Computed effects of mutations in a three-helix minibinder against a TIGR04076 family protein

The target was a TIGR04076 family protein from the Asgard group, possibly one domain of a longer chain.

Target sequence: MSKIKITVIKKFSPEDVIGEPFIRPNGLPIEICSLEEGKEFWLNDSMDMPEGFCHHAWFGLYKNISILMYGGGFPTWTGKDMIYTACPDGIRPVCFKIERIEE

Starting binder, 75 residues: DMLYDMFKSDVEDILEAFKEVDDPGVLENQMEVLYNLLEIYEKYYGHDPKYKETLKFLEQLVDETIEALIKKYNN

In silico complex, binder last:
């Protein structure tokens, strides 16, 4: 198994996505995700979600994390050691970079 | 079934991701990734009885995929 780094690279608010704020049917706004751009999460020989990570994003990223952890990749797309992906939340998405780091 | 179709698409991505890998143990590594995929779907959907039958089909797809991989790498 390999060392994996997950980086929060870009966040989008509802306003970024649909051109205006989004007010939920219960009257409350949807806010941009609270993950900090540039924040790094590390996995060392473990498929456990790191502390402070989002469960919704974790489900969405897990396949790609596992692919990289076990030596897979898409070398003709974004390179053999990295995958760019996003959380499944389409109204306030967060883009991630997942990297296999060889020691 | 939407859950099944999502899972099948993920399985196809896994197979594609290892298509050009020639490392020793590539069969075992693909098996691990397939079992990890099944595990996370079971973790997030396994408590909901409406998915009980679908989850059985996901398990079956993994078993069939692994059998095909074994034939591929043992030839």
């Amino acid at each position: 198994m390999s060392k994996i780094k997950i980086t929060v690279i870009k966040k989008f608010s509802p306003e970024d996505v649909i051109g205006e704020p989004f007010i939920r049917p219960n009257g409350l706004p949807i806010e941009i995700c609270s993950l900090e751009e540039g924040k790094e999460f590390w996995l060392n020989d473990s498929m456990d979600m790191p502390e402070g990570f989002c469960h919704h994003a974790w489900f969405g990223l897990y396949k790609n994390i596992s692919i990289l952890m076990y030596g897979g990749g898409f070398p003709t797309w974004t390179g053999k050691d990295m995958i760019y992906t996003a959380c499944p939340d389409g109204i306030r998405p967060v883009c991630f970079k997942i990297e296999r780091i060889e020691e | 079934d939407m859950l099944y179709d999502m899972f099948k698409s993920d399985v196809e991505d896994i197979l594609e991701a290892f298509k050009e890998v020639d490392d020793p143990g590539v069969l075992e590594n693909q098996m691990e990734v397939l079992y990890n995929l099944l595990e996370i779907y079971e973790k997030y959907y396994g408590h909901d009885p409406k998915y009980k039958e679908t989850l059985k089909f996901l398990e079956q797809l993994v078993d069939e995929t692994i059998e095909a991989l074994i034939k591929k790498y043992n030839n």

Every structure described here was predicted, and every statement about affinity was derived from how the interfaces in those predictions scored; nothing was measured.

The first variant carried two mutations. Tyr45 to Phe changed a second-helix residue of the binder that lay against the target's Phe59, and Leu55 to Ile changed a third-helix residue with no steady contact to the target. Together they were expected to reduce affinity strongly, so the starting design remained the best design so far. The binder was no longer placed with confidence, which left no new contacts to read. Both replacements were conservative, and the original contacts do not explain so large a loss.

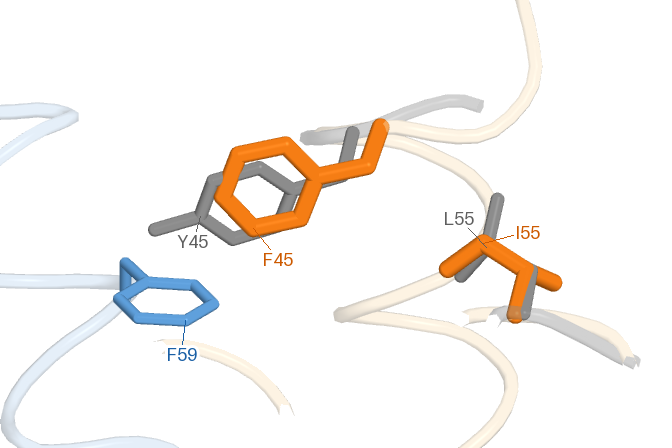
Binder mutations Tyr45 to Phe and Leu55 to Ile laid onto the earlier pose, with the old side chains gray, the new ones orange and the target's Phe59 blue. Dashes in these pictures mark polar contacts in a single prediction; the description keeps to bonds found in a majority of the models.

The next variant combined four mutations in the binder. In the first helix, Asp13 to Glu altered a salt bridge and close contact with the target's Lys63, and Ile14 to Met altered a residue resting on Lys63 and Ile67. In the second helix, Tyr41 to Leu replaced a ring against Phe59, and Tyr44 to Ser replaced one that contacted His55 and Phe59 and hydrogen-bonded to His55. The set was expected to hurt badly, and none of it was kept. Glu13 held the salt bridge and reached Phe74, Met14 kept only Ile67, and Leu41 still met Phe59. Ser44 lost His55 and only grazed Phe59, probably because serine is small and has no ring. The share of each mutation cannot be separated.

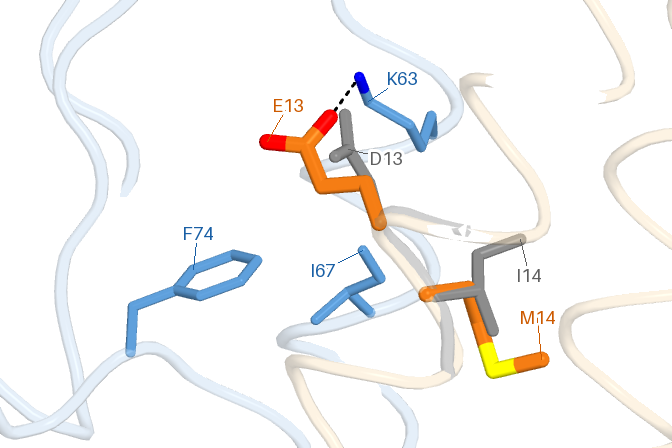
Binder mutations Asp13 to Glu and Ile14 to Met beside the target's Lys63, Ile67 and Phe74.

Four mutations were again made together in the starting design. Asp13 to Trp replaced the partner of the target's Lys63. Phe18 to Asn replaced a first-helix ring that sat against Tyr70, Gly71 and Gly72. Val21 to Trp changed a loop residue that lightly brushed Gly71 and Gly72, and Tyr41 to Trp swapped one aromatic residue for another at Phe59. A large reduction in affinity was expected, and the best design so far did not change. No reliable pose was left to show new contacts. One plausible contributor was the loss of negative charge at position 13, since tryptophan cannot form a salt bridge with lysine.

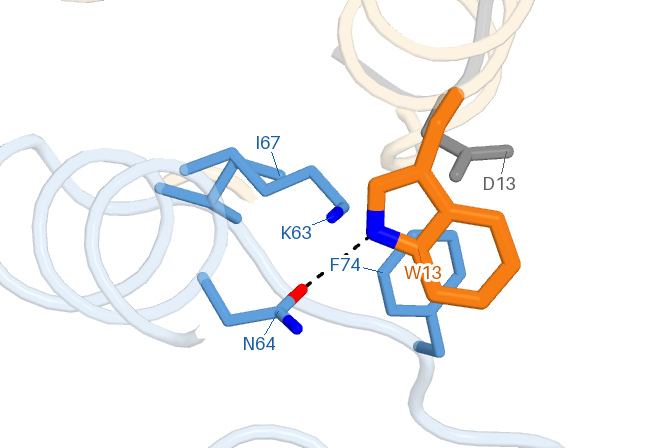
Binder mutation Asp13 to Trp near the target's Lys63, Asn64, Ile67 and Phe74.

Another variant changed Ile14 to Ala, at the contact with the target's Lys63 and Ile67; Asn29 to Leu, at a second-helix contact with Tyr70; Val33 to Asn, where valine met Ser66, Ile67 and Tyr70; and Tyr44 to His, at the contacts with His55 and Phe59. This combination, too, was expected to reduce affinity strongly, and it was set aside. The predicted placement was not trustworthy enough to list contacts. Putting polar asparagine in valine's place beside Ile67 and Tyr70 may have contributed, but four changes came at once.

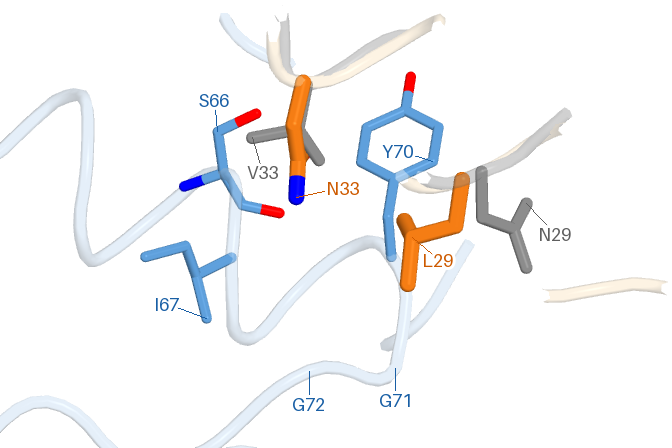
Binder mutations Val33 to Asn and Asn29 to Leu laid onto the earlier pose, near the target's Ser66, Ile67, Tyr70, Gly71 and Gly72.

Asp13 to Glu then returned in different company. Ala17 to Gln changed a first-helix residue that nestled against the target's Ile67, Gly73 and Phe74 and shared a backbone-to-backbone hydrogen bond with Gly73. Leu37 to Ile changed a second-helix contact with Lys63, and Ile40 to Val trimmed a contact with Phe59 and Tyr62. The variant was expected to hurt affinity by a wide margin, leaving the starting design in place. The pose was again uncertain. Glutamine is much larger than alanine and may not have fitted at position 17, though the other three mutations could also have mattered.

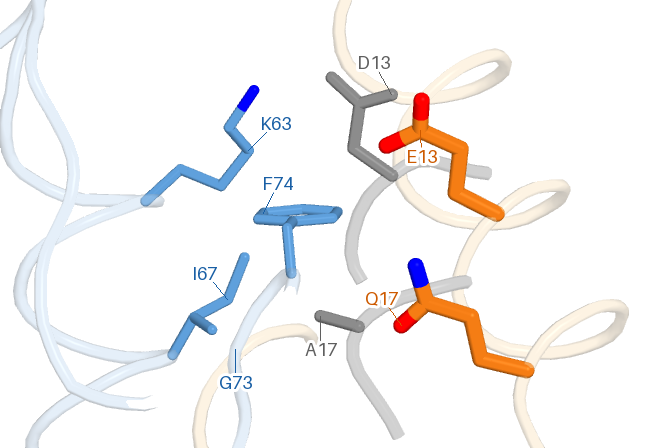
Binder mutations Ala17 to Gln and Asp13 to Glu laid onto the earlier pose, beside the target's Lys63, Ile67, Gly73 and Phe74.

In the following variant, Asp10 to Leu removed a first-helix residue that touched the target's Lys63 and formed a salt bridge with it. Glu16 to Tyr changed a contact with Phe74, Ile40 to Thr a contact with Phe59 and Tyr62, and Tyr44 to Thr the aromatic contact with His55 and Phe59. Affinity was expected to fall greatly, so these mutations were not carried forward. With no dependable pose, the new side chains could not be assigned contacts. Threonine lacks the aromatic ring of Tyr44, a likely but unproven part of the loss.

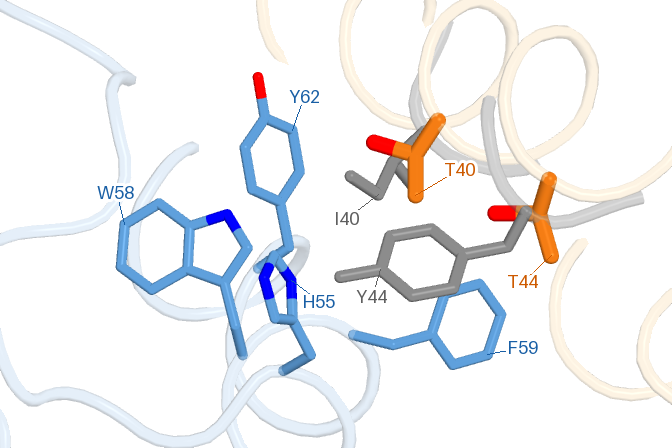
Binder mutations Ile40 to Thr and Tyr44 to Thr laid onto the earlier pose, near the target's His55, Trp58, Phe59 and Tyr62.

A smaller variant paired Val21 to Glu, in the loop that lightly touched the target's Gly71 and Gly72, with Asn36 to Leu, in the second helix, where asparagine contacted Tyr62 and hydrogen-bonded to Ser66. The pair was expected to reduce affinity strongly, and the best design so far was still the starting one. The pose could not be trusted. Leucine's side chain cannot hydrogen-bond to Ser66, which may account for part of the result; the contribution of Glu21 remained unknown.

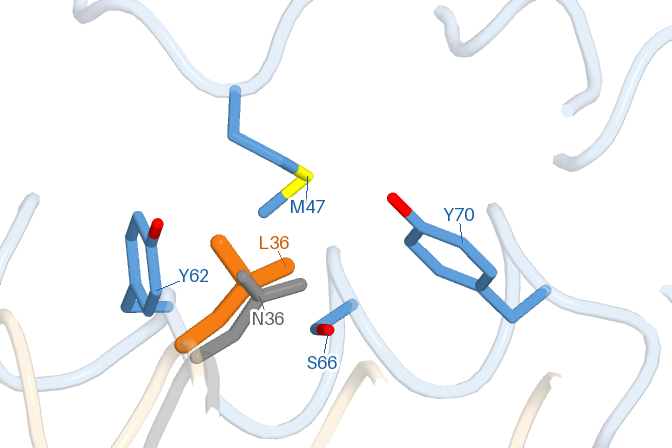
Binder mutation Asn36 to Leu laid onto the earlier pose, with the target's Met47, Tyr62, Ser66 and Tyr70.

Two residues without steady target contacts were changed next: Met6 to Arg in the first helix and Lys52 to Ala in the third. This variant was expected to enhance affinity, and it became the best design so far, carrying Arg6 and Ala52 forward. Arg6 made slight contact with the target's Phe59 and Gly60, while Ala52 touched nothing steadily. Arginine's longer side chain may have helped it reach the target, but so light a contact hardly explains the gain, and the two mutations were not tested apart.

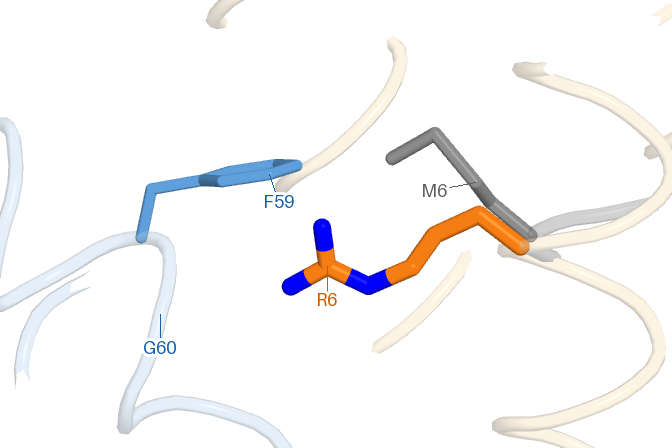
Binder mutation Met6 to Arg near the target's Phe59 and Gly60.

On this new background, Tyr35 to Arg in the second helix and Lys71 to Ile in the third were combined. Neither original residue had a steady contact with the target. Affinity was expected to stay about the same, and the best design so far was retained. Arg35 and Ile71 also stayed clear of the target, which fits the lack of a clear effect.

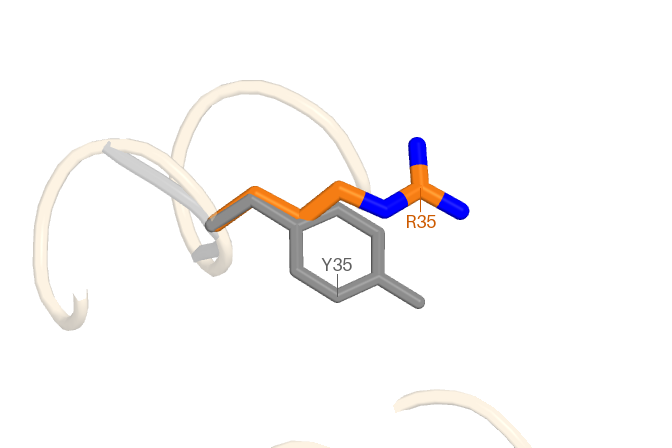
Binder mutation Tyr35 to Arg, with no target residue close enough to be drawn.

The next four mutations were spread over the binder: Met2 to Pro in the first helix, Gly25 to Asn in a loop, Glu32 to Gln in the second helix and Leu58 to Ala in the third. Only Glu32 had a steady contact, with the target's Tyr70. The set was expected to help, and all four mutations joined Arg6 and Ala52 in the best design so far. Gln32 still lay against Tyr70, the other three new residues touched nothing steadily, and Asn36 lost its contact with Tyr62. Glutamine removed a negative charge while keeping a similar size, but the contacts do not show why the set improved or which mutation mattered.

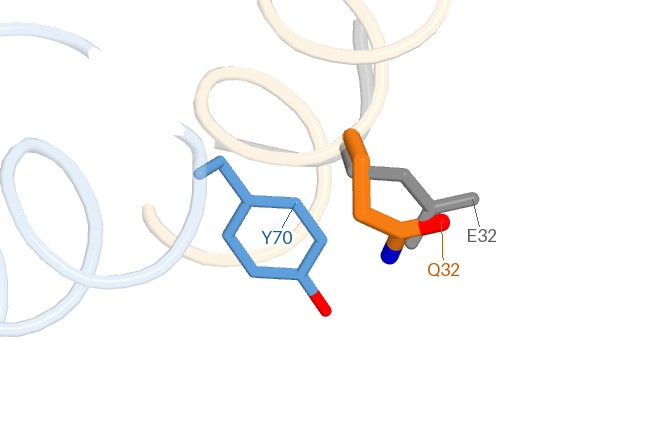
Binder mutation Glu32 to Gln beside the target's Tyr70.

Glu20 to Asp, in a loop, and Glu42 to Lys, in the second helix, were then introduced at two positions without steady target contacts. The variant was expected to have nearly unchanged affinity and did not replace the best design so far. Both new residues remained free of the target. Even the reversal of charge at position 42 had no evident effect, probably because no target residue was near enough to feel it.

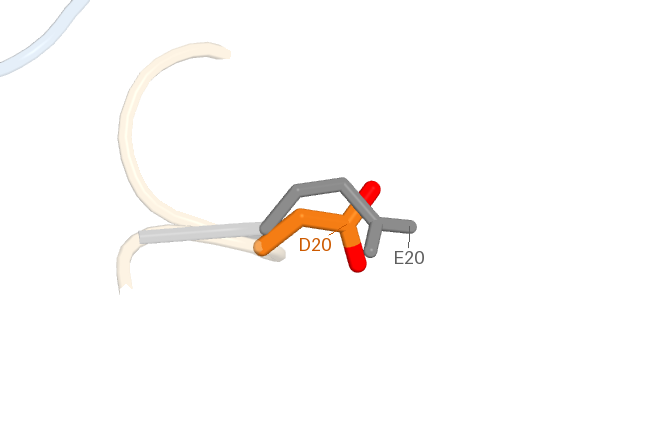
Binder mutation Glu20 to Asp, with no target residue close enough to be drawn.

Four more mutations followed. Arg6 to Glu altered a residue that now rested on the target's Phe59; Asp10 to Glu kept a negative charge opposite Lys63; Phe18 to Tyr changed the ring against Tyr70 and Gly72; and Glu39 to Asp shortened a residue that just reached Tyr62. No clear change in affinity was expected, and the previous best was kept. Glu6 touched Phe59 only lightly, and Asp39 lost its slight contact. Glu10 preserved both the salt bridge and the contact with Lys63. Tyr18 stayed against Tyr70, Gly71 and Gly72, and its side chain gained hydrogen bonds to the backbone of Ile67 and Tyr70. Retained charge at 10 and aromaticity at 18 probably helped the variant hold its level.

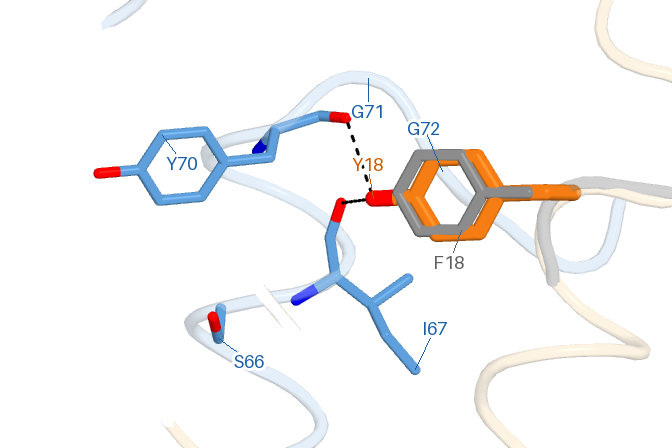
Binder mutation Phe18 to Tyr near the target's Ser66, Ile67, Tyr70, Gly71 and Gly72.

Met31 to Lys, in the second helix, was tested with another Lys71 to Ile, both away from steady target contact. Affinity was again expected to be about the same, so neither was adopted. The new residues made no steady contacts, which agrees with their small effect. Elsewhere, Tyr44 lost its hydrogen bond to the backbone of the target's His55, without a clear predicted cost.

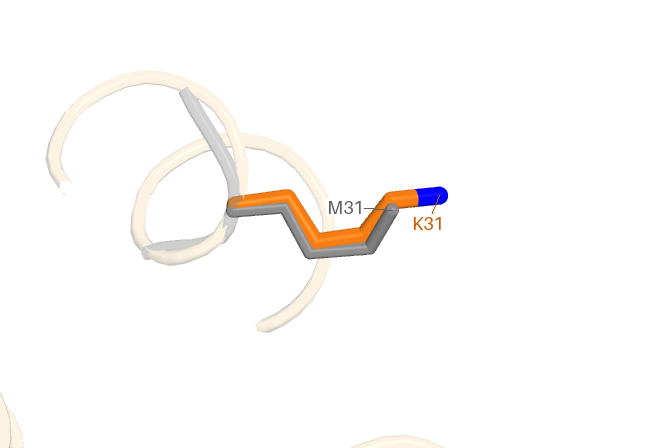
Binder mutation Met31 to Lys, with no target residue close enough to be drawn.

Ile14 to Ala and Leu37 to Ile were next examined as a pair. Ile14 rested on the target's Lys63 and Ile67, and Leu37 on Lys63. The variant was expected to perform much like the best design so far, which stayed as it was. Ala14 kept only a faint contact with Ile67, Ile37 still met Lys63, and Tyr44 again lost its hydrogen bond to the backbone of His55. Isoleucine and leucine are similar in size and both nonpolar, which may be why position 37 accepted the exchange.

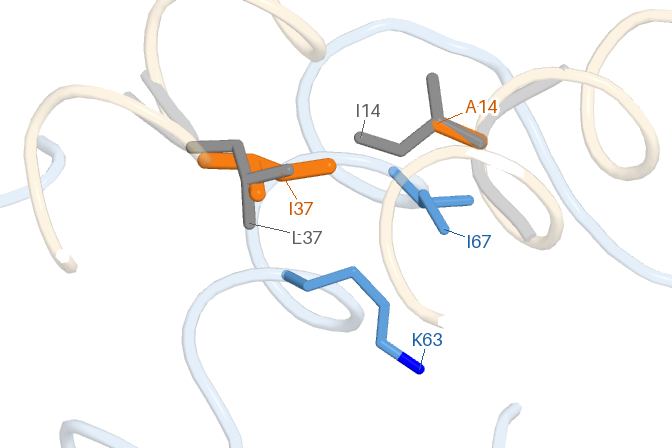
Binder mutations Ile14 to Ala and Leu37 to Ile near the target's Lys63 and Ile67.

Two second-helix residues were then changed. Asn29 to Val affected a residue that lay against the target's Tyr70 and hydrogen-bonded to its backbone; Tyr44 to Gln affected one that contacted His55 and Phe59 and hydrogen-bonded to both the side chain and the backbone of His55. The variant was expected to reduce affinity plainly, and neither mutation was kept. Val29 still touched Tyr70 but lost the hydrogen bond, which valine's nonpolar side chain cannot make. Gln44 retained Phe59 but lost all its listed contacts with His55, and Val33 no longer met Ile67. The two effects were not isolated.

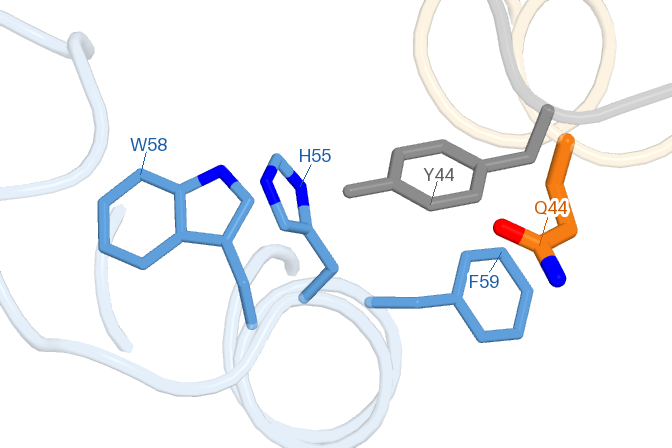
Binder mutation Tyr44 to Gln near the target's His55, Trp58 and Phe59.

Tyr45 to Phe reappeared at the contact with the target's Phe59, now with Glu42 to Gln, Lys50 to Arg and Glu53 to Arg, three changes at positions without steady target contacts. Little difference in affinity was expected, and the best design so far was not replaced. Phe45 still lay against Phe59, while Tyr44 lost its hydrogen bond to the backbone of His55. Phenylalanine preserved the aromatic ring, which probably mattered more here than the missing hydroxyl. This casts doubt on Tyr45 to Phe as the sole cause of the first variant's loss, although the background had changed.

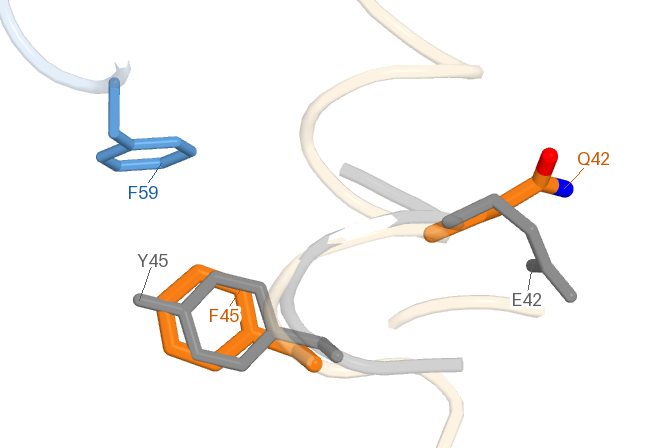
Binder mutations Tyr45 to Phe and Glu42 to Gln near the target's Phe59.

A further variant altered four first-helix residues: Arg6 to Val at the contact with the target's Phe59, Asp10 to Gly and Asp13 to Glu at the two salt bridges with Lys63, and Ile14 to Leu at Lys63 and Ile67. It was expected to reduce affinity strongly, and all four mutations were dropped. No confident placement remained from which to read contacts. Glycine has no charged side chain to pair with Lys63, a likely contributor, but the other mutations were not ruled out.

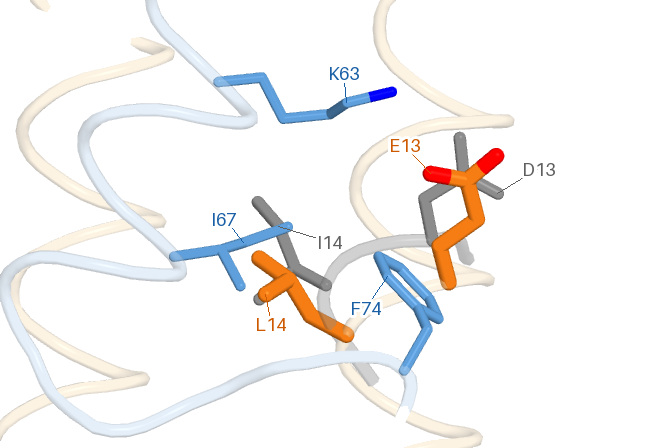
Binder mutations Asp13 to Glu and Ile14 to Leu laid onto the earlier pose, beside the target's Lys63, Ile67 and Phe74.

The last variant joined Asp13 to Asn, at the salt bridge with the target's Lys63, to Ile40 to Glu, at the contact with Phe59 and Tyr62. It was expected to hurt affinity clearly, though not as severely as the variants that lost their pose. Asn13 hydrogen-bonded to Lys63 and touched both it and Phe74, while Glu40 still met Phe59 and Tyr62. Ala17 lost its contact with Gly73, and Tyr44 lost its contact with His55 and one hydrogen bond to it. Neutral asparagine cannot replace a salt bridge, a probable part of the loss, with Glu40 a possible second part.

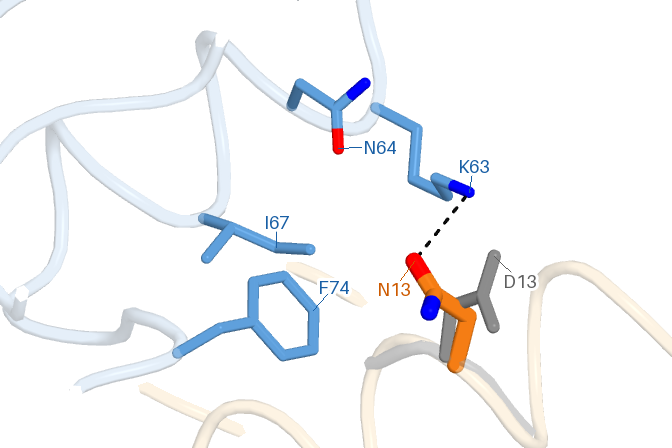
Binder mutation Asp13 to Asn near the target's Lys63, Asn64, Ile67 and Phe74.

The overall best design therefore differed from the start by Met2 to Pro, Met6 to Arg, Gly25 to Asn, Glu32 to Gln, Lys52 to Ala and Leu58 to Ala, and was expected to have much higher affinity than the starting binder.

Final binder: DPLYDRFKSDVEDILEAFKEVDDPNVLENQMQVLYNLLEIYEKYYGHDPKYAETLKFAEQLVDETIEALIKKYNN

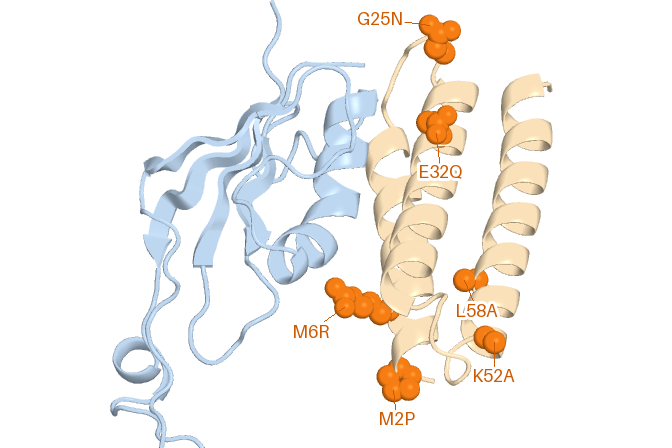
The whole final complex, with the target pale blue, the binder pale orange and the side chains that differ from the start shown as orange spheres.

For this target, the predictions favor a binder that presents its first two helices to the surface running from His55 to Phe74. Facing the target's Lys63, they favor negative charge at binder positions 10 and 13. Glutamate was tolerated at 10, whereas at 13 it appeared only in variants with large predicted losses, always alongside other mutations, so aspartate is the safer choice there. Near Ile67, Gly73 and Phe74, small Ala17 is favored over bulkier glutamine, though that comparison was also confounded. An aromatic residue suits position 18, where phenylalanine and tyrosine fared alike.

Along the second helix, the predictions favor keeping Asn29 and Asn36 for their hydrogen bonds to Tyr70 and Ser66, and nonpolar Val33 beside Ile67 and Tyr70. Position 37 accepted leucine or isoleucine in the improved background, and position 45 accepted tyrosine or phenylalanine. Tyr44 deserves particular care: serine, histidine, threonine and glutamine all appeared in variants with predicted losses, although never alone. Tyr41 and Ile40 are also best kept, with the same reservation. Ile14 is less clear, since alanine accompanied a large loss in one background and almost no change in another.

What the predictions advise against is removing charge opposite Lys63, losing the aromatic residue at 44, or changing several contact residues at once. Positions without steady target contact, such as 31, 35, 42 and 71, tolerated substitution. Yet both predicted improvements came from sets made mostly of such positions, and the contacts do not reveal which mutations were responsible.